Engineer: The target is a DUF3572 domain-containing protein from Hyphomicrobiales: MQNRSIPRFKQRLSSQDAEILAIAALTFLAAEPERLERFVALSGLTPENLRAAAATPGFLAAVLDHLCSDELLLLAFAANGEHDPAMIEEARTILSPPPTEA

The starting minibinder is: DEEIFFEFRRREQRREAKRLIIEVFRKAGKNKKVKRIIIKIMNIFFSWFDEEIKEPDKKDPKKKRLIEFIFEIIYIALYRLYKLINN

Predicted structure:
């Protein structure tokens, strides 16, 4: 395997499937106390603000951002749930709010 | 007073989460992806439910706060699944 310039993955996720995957990621974090503690600490979440934060349009994308920013965590989630890591990154993109503020 | 309010709120959260688990599982029908998540949520919920019963955490504020996070996240995950499958 020589070529490092790989084209973009061709797999397609629906927005519903992307949401399901992000909810699975949230559940995965909740299953392991140390992983959950790290997520909430880095995100500035408290039990009191969590429901309000979860109501924002970008919340599920932020969950996947956390996973995608930590390669070992991402691979652990992928292995645990039999997910394709590429699909997890695609779901993050699908769920992300538009990058430009207009 | 804070301890009594905390215990009441945790009991309400657990009842609500339990009701949602049953409702979402019933509504999931043939959706294997959703059912897998529900099963994992059930495992987390009953694992921590047993832990709370066997060893009520009056003296460890970090563990008490962690349990609050876990049940809030379970509720959020269940509610989002519920909305997704009822859409």
């Amino acid at each position: 395997m020589q070529n490092r310039s790989i084209p973009r993955f061709k797999q397609r996720l629906s927005s519903q499937d992307a949401e399901i995957l992000a909810i699975a990621a949230l559940t995965f974090l909740a299953a392991e106390p140390e992983r959950l503690e790290r997520f909430v600490a880095l995100s500035g979440l408290t039990p009191e603000n969590l429901r309000a934060a979860a109501a924002t349009p970008g919340f599920l994308a932020a969950v996947l951002d956390h996973l995608c920013s930590d390669e070992l965590l991402l691979l652990a989630f992928a292995a645990n749930g039999e997910h394709d890591p590429a699909m997890i990154e695609e779901a993050r993109t699908i769920l992300s709010p538009p990058p430009t503020e207009a | 007073d804070e301890e009594i309010f905390f215990e009441f709120r945790r009991r309400e959260q657990r009842r609500e989460a339990k009701r949602l688990i049953i409702e979402v599982f019933r509504k999931a029908g043939k959706n294997k992806k959703v059912k897998r998540i529900i099963i994992k949520i059930m495992n987390i919920f009953f694992s921590w439910f047993d832990e709370e019963i066997k060893e009520p955490d009056k003296k460890d504020p970090k563990k008490k706060r962690l349990i609050e996070f876990i049940f809030e996240i379970i509720y959020i995950a269940l509610y989002r699944l519920y909305k997704l499958i009822n859409n």

Analyst: All structures and binding outcomes here are computed predictions, not measurements.

Engineer: The first step makes S47K and L84I in the binder. Ser47, in helix 2, has no steady target contact. Leu84, in helix 4, lies against target Gln16, Glu19 and Ile20. Is predicted binding up, down or flat?

Analyst: Up, so this becomes the current lead. Ile84 keeps those neighbors but loses a backbone hydrogen bond to Gln16, and Lys47 makes no lasting contact. The contacts don't explain the gain, and neither mutation can be credited alone.

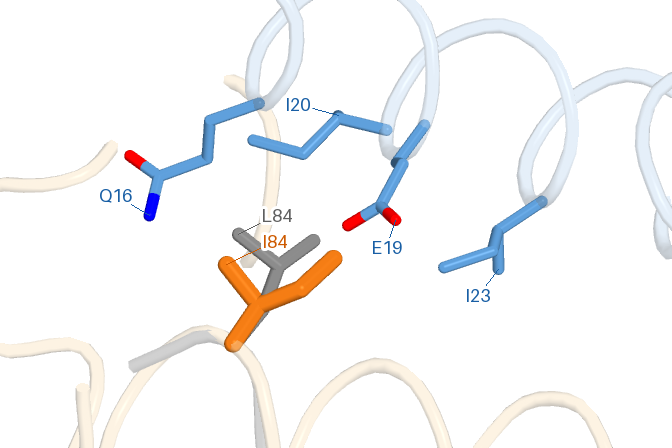
L84I beside target Gln16, Glu19, Ile20 and Ile23, with the old side chain gray, the new one orange and target residues blue. Throughout, dashed lines are the polar contacts of just the one model drawn; the text goes by what most predictions agree on, which may be fewer bonds.

Engineer: Next come I37T, R80I, L81W and I84N. Binder Ile37 touches target Ile20 and Ala24, Leu81 touches Ile23, and Ile84 sits as described. Binder Arg80 reaches target Glu19, Ile23, Leu60 and the Ala54 backbone. Which way does predicted affinity move?

Analyst: Sharply downward. Thr37 loses contact, and Ile80 keeps only target Ile23. Trp81 shifts to target Ile20, while Asn84 hydrogen-bonds to Gln16 and Glu19. Giving up hydrophobic packing along with arginine's long reach probably outweighs those additions.

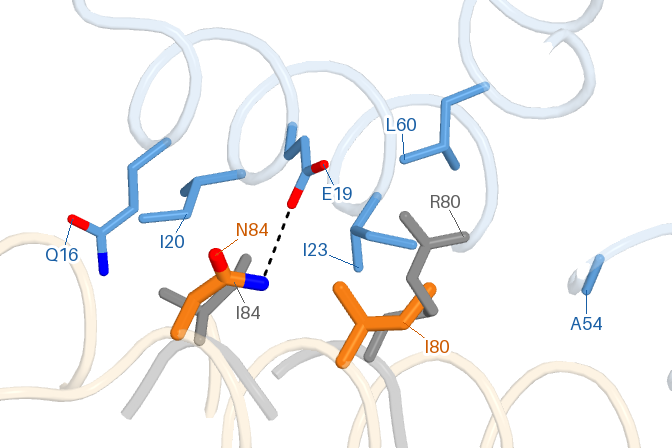
I84N and R80I with target Gln16, Glu19, Ile23 and Ala54.

Engineer: Would I22L with E72L disrupt binding? Binder Ile22, in helix 1, is off the interface. Glu72, in helix 4, rests against target Leu50 and forms a salt bridge with Arg51.

Analyst: No, predicted binding looks undisturbed, and the current lead stays. Leu72 meets target Pro47 and Leu50, so nonpolar packing may offset the lost charge pair here.

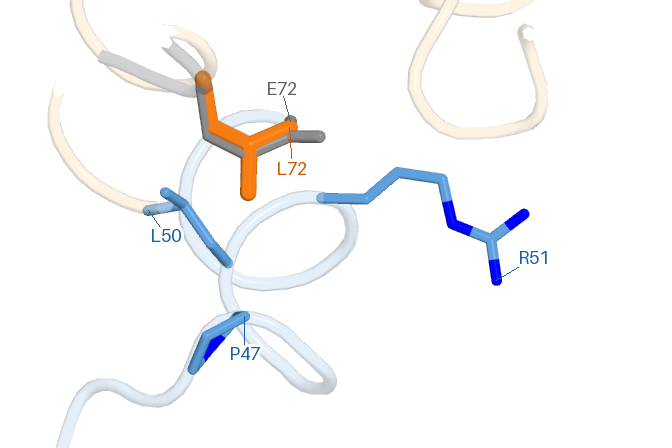
E72L with target Pro47, Leu50 and Arg51.

Engineer: I37Y and E72Y put tyrosines where the binder meets target Ile20 and Ala24, and Leu50 and Arg51, respectively. Up, down or flat?

Analyst: Far down, in the prediction. Tyr37 adds target His83, and Tyr72 trades the Arg51 salt bridge for a hydrogen bond. Binder Arg65 also loses its bridge to target Glu48. The bulky rings may shift how the helices sit.

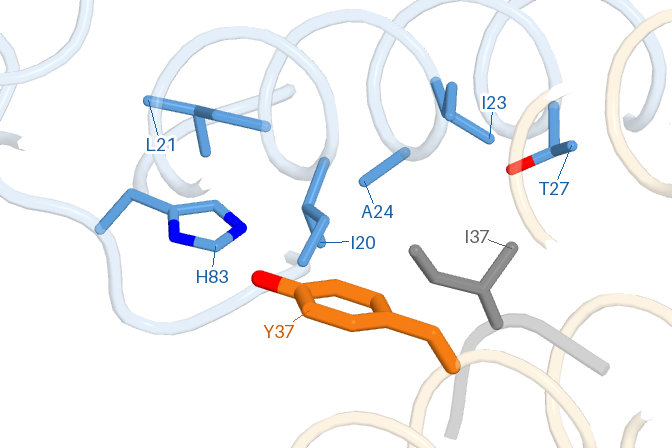
I37Y with target Ile20, Ala24 and His83.

Engineer: Now I37L, L66V, E72Q and L81F. Binder Leu66, in helix 4, touches target Pro33 and Glu37. Ile37 and Leu81 cover the patch around target Ile20 and Ile23, and Glu72 pairs with Arg51. Where does modelled affinity go?

Analyst: Downward. Leu37 and Phe81 each touch both Ile20 and Ile23, but Val66 leaves Pro33 and neutral Gln72 leaves Arg51. Those losses may matter more than the added packing.

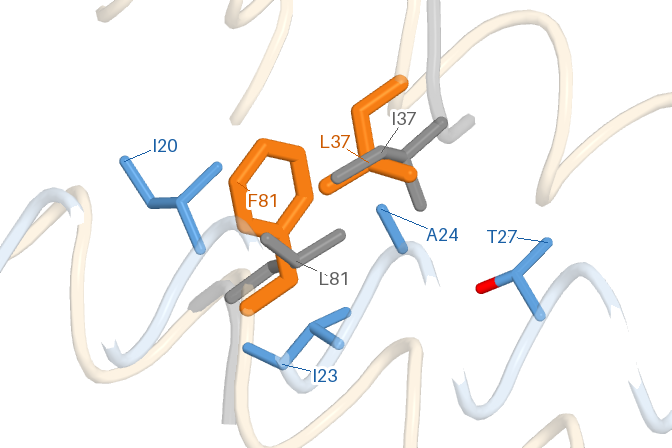
I37L and L81F with target Ile20, Ile23 and Ala24.

Engineer: Would L20E, W48A, I76V and A77S disrupt binding? Binder Leu20 has no steady partner. Trp48 touches target Pro33, Ile76 touches target Leu50 and Ala54, and Ala77 grazes target Ile23 and Thr27.

Analyst: No, binding is predicted to hold about level, and the mutations aren't kept. Ala48 loses Pro33, Val76 sits against target Arg51 and Ala54, and Ser77 makes only glancing contact. The tryptophan seems dispensable, though a new salt bridge from binder Glu7 to Arg51 could be compensating.

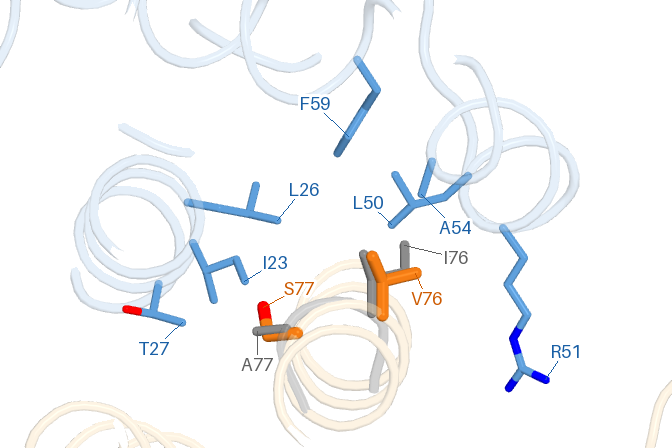
I76V and A77S with target Ile23, Thr27, Leu50 and Ala54.

Engineer: I76V and A77S return at those same sites, with I37V and Y79E. Binder Ile37 lies on target Ile20 and Ala24, while Tyr79 has no stable contact. Is binding up, down or flat?

Analyst: Up, as modelled, and all four mutations enter the current lead. Val37 settles against target Ile23 and Ala24, and Val76 against Leu50, Arg51 and Ala54. Ser77 only brushes the target, and Glu79 has no steady partner. Binder Lys33 and Ile44 gain packing too, so a smaller residue at 37 may seat helix 2 better, although this step doesn't isolate it.

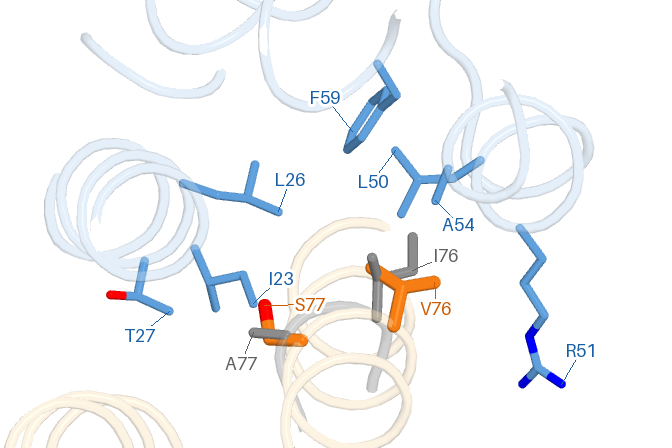
I76V and A77S with target Leu26, Leu50, Arg51 and Ala54.

Engineer: Which way does affinity move with E72L and K83E? Binder Glu72 now touches target Pro47 and Leu50 while bridging to Arg51. Lys83 has no regular target contact.

Analyst: Downward, by prediction. Leu72 keeps Pro47 and Leu50 but loses Arg51, and binder Lys40 and Arg65 lose their polar links to target Asn80 and Glu48. E72L was tolerated earlier, so K83E or the changed background may account for the difference.

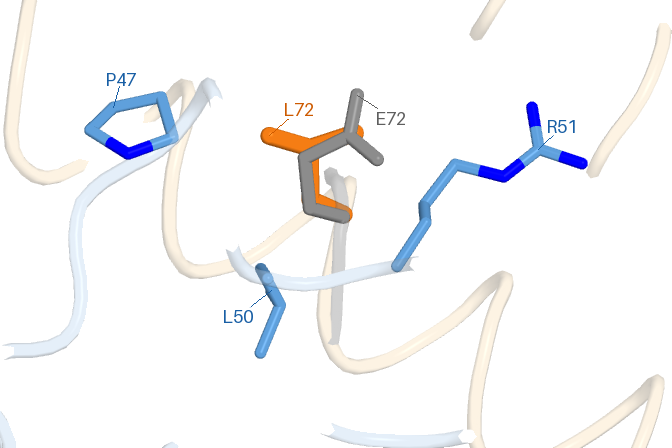
E72L beside target Pro47, Leu50 and Arg51.

Engineer: Take K33R, W48D, L66H and Y75E. Binder Lys33 pairs with target Asp17, Trp48 and Leu66 share target Pro33, Leu66 also meets Leu36, and Tyr75 leans on target Arg51. Would these disrupt binding?

Analyst: Yes, predicted binding weakens. Arg33 preserves its salt bridge, and binder Glu75 and Glu79 both pair with Arg51. However, Asp48 loses Pro33 and His66 loses Leu36. Extra charge pairs apparently don't make up for poorer cover of that nonpolar patch.

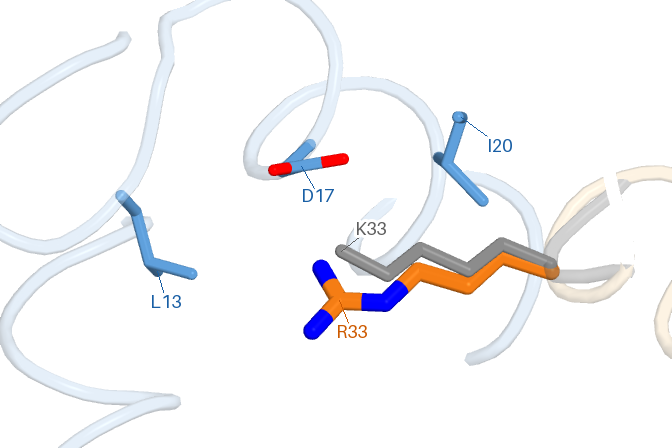
K33R with target Leu13, Asp17 and Ile20.

Engineer: Next are K40L, E68Q, Y75H and R80D. Binder Lys40 hydrogen-bonds to target Asn80, Glu68 touches target Pro47, Tyr75 touches target Arg51, and Arg80 bridges to target Glu19. Up, down or flat?

Analyst: Computed binding is down. Gln68 and His75 keep their partners, but Leu40 loses the hydrogen bond and Asp80 retains only target Ile23. A short, negative side chain near Glu19 is a plausible contributor.

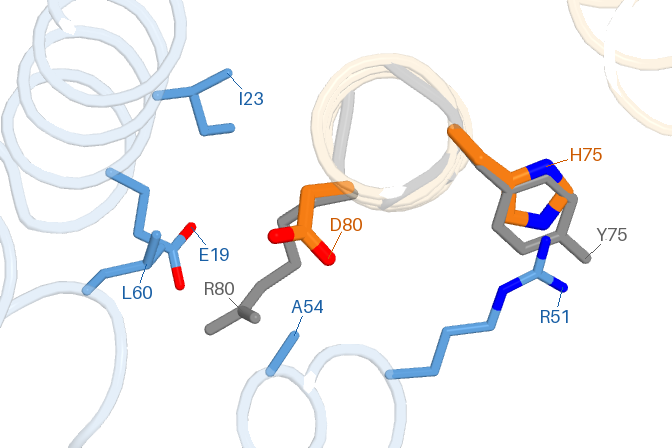
R80D and Y75H with target Glu19, Ile23, Arg51 and Ala54.

Engineer: What about F69I with R80Q? Binder Phe69, in helix 4, nestles among target Val40, Leu45, Thr46 and Pro47. Arg80 spans target Glu19, Ile23, Ala54 and Leu60. Where does affinity move?

Analyst: Nowhere much in the prediction, so the current lead stands. Ile69 meets target Leu36, Val40 and Pro47. Gln80 loses Glu19 and Leu60 but keeps Ile23 and the hydrogen bond to the Ala54 backbone. Isoleucine and aspartate both lacked that bond, suggesting it matters more than the salt bridge.

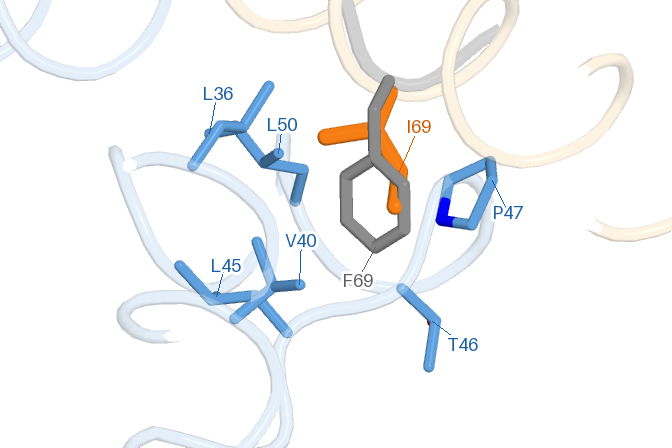
F69I with target Leu36, Val40, Leu45 and Pro47.

Engineer: F69L and E72W replace the binder's ring beside target Val40 and its acid paired with target Arg51. Would that disrupt binding?

Analyst: Yes, binding is expected to suffer. Leu69 packs broadly, reaching target Leu36 and Leu50. Trp72 keeps glutamate's neighbors but cannot form the salt bridge. Its bulk or missing charge may be responsible, though F69L isn't tested separately.

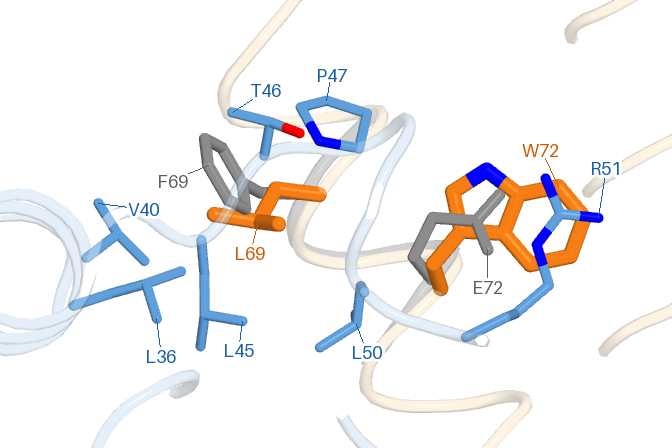
F69L and E72W with target Val40, Pro47, Leu50 and Arg51.

Engineer: Now V37I, K62L, E72M and S77L. Binder Val37 touches target Ile23 and Ala24, Lys62 has no steady partner, Glu72 pairs with target Arg51, and Ser77 skims target Ile23, Leu26 and Thr27. Is predicted binding up, down or flat?

Analyst: Down. Leu77 now packs against those residues, but Ile37 keeps only Ala24 and Met72 loses Arg51. Binder Ile41 also comes off target Thr27, so filling the space at 77 may displace neighboring contacts.

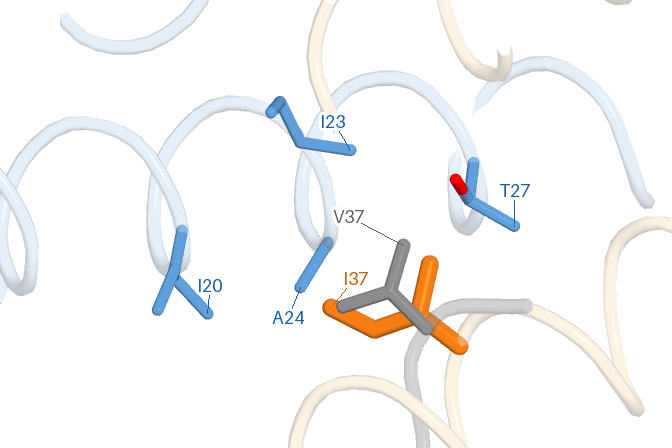
V37I with target Ile20, Ile23, Ala24 and Thr27.

Engineer: V37I appears again by target Ile23 and Ala24, with L66E, F69I and Y75D. Binder Leu66 covers target Pro33 and Leu36, Phe69 sits by target Val40, and Tyr75 by target Arg51. Which direction does modelled affinity take?

Analyst: Downward. Ile37 swaps Ile23 for target Ile20, Ile69 stays packed, and binder Asp75 and Glu79 bridge to Arg51, but Glu66 loses contact. A charge facing that nonpolar patch is a likely cost, and undoing Val37 may add to it.

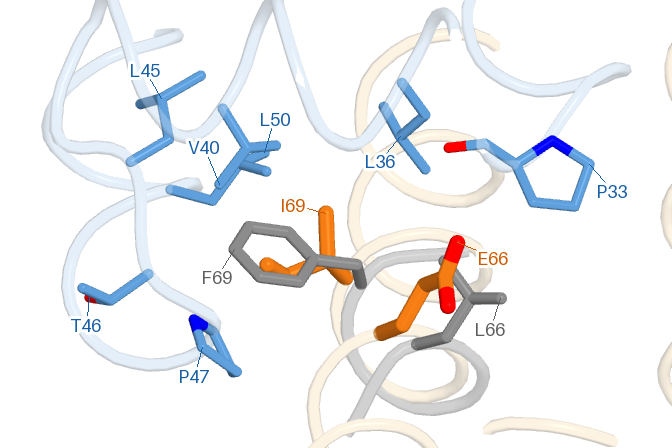
F69I and L66E with target Pro33, Leu36, Val40 and Pro47.

Engineer: Would K33Y, K40H, E68D and L81R disrupt binding? In that order, the old residues' target partners include Asp17, Asn80, Pro47 and Ile23.

Analyst: Yes, severely, according to the prediction. The binder can't be placed reliably, so its new contacts are unknown. Removing the charge that pairs with Asp17 and putting one against hydrophobic Ile23 are possible causes.

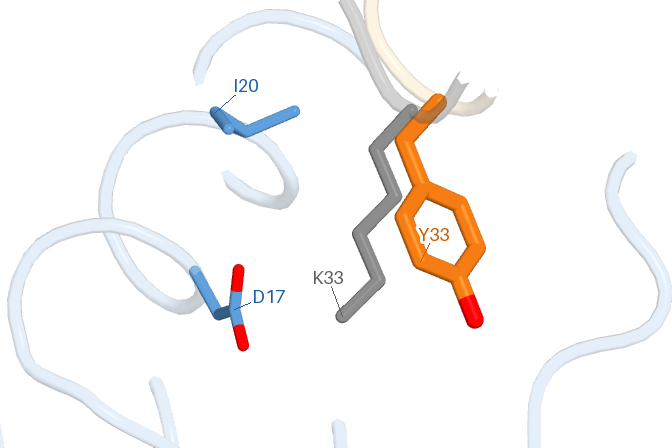
K33Y, laid onto the current lead's pose, with target Asp17 and Ile20.

Engineer: Consider R10I with F69I. Binder Arg10, in helix 1, makes no lasting contact, and Phe69 touches target Val40 and Leu45 through Pro47. Up, down or flat?

Analyst: Predicted binding is flat, and neither mutation is kept. Ile10 stays off the interface, while Ile69 again meets target Leu36, Val40 and Pro47. This site seems to accept a hydrophobic side chain without a ring.

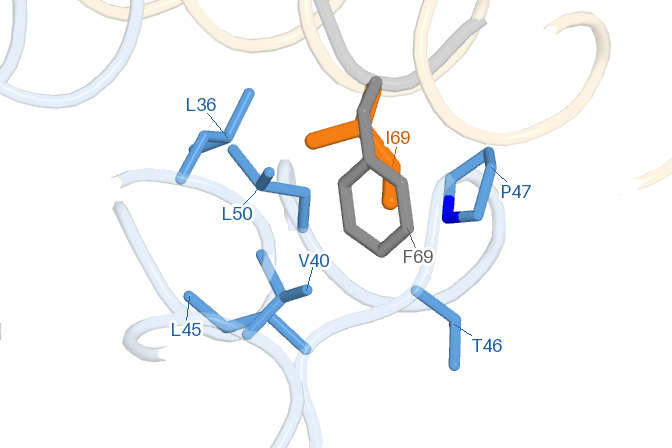
F69I beside target Leu36, Val40, Thr46 and Pro47.

Engineer: Which design is best overall?

Analyst: The lead from step seven, predicted to bind better than the start, with a confidently modelled interface. It carries I37V, S47K, I76V, A77S, Y79E and L84I: DEEIFFEFRRREQRREAKRLIIEVFRKAGKNKKVKRVIIKIMNIFFKWFDEEIKEPDKKDPKKKRLIEFIFEIIYVSLERLYKIINN

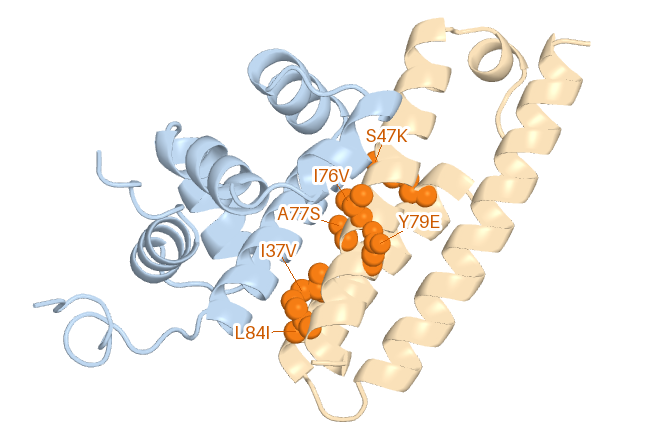
The final complex, with the target pale blue, the binder pale orange and side chains that differ from the start as orange spheres.

Engineer: What does this target want from a binder?

Analyst: The predictions favor a hydrophobic face built from helices 2 and 4. Binder Val34, Val37, Leu81 and Ile84 cover target Ile20, Ile23 and Ala24, while Ile41 and Ile44 meet target Thr27. Binder Leu66, Phe69, Ile73 and Val76 extend that face across target Pro33, Leu36, Val40 and Leu50. Valine appears to suit position 37, and isoleucine can serve at 69.

Around that face, they favor keeping binder Lys33, Lys40, Arg65 and Glu72 opposite target Asp17, Asn80, Glu48 and Arg51, plus a long hydrogen-bond donor at binder position 80 for the target's Ala54 backbone.

They disfavor designs with aromatic bulk at binder positions 37 or 72, polar residues at 66, aspartate at 80, or large or charged replacements at 81. Extra salt bridges to target Arg51 don't rescue designs that lose packing. Because every step combines mutations, these preferences remain inferences.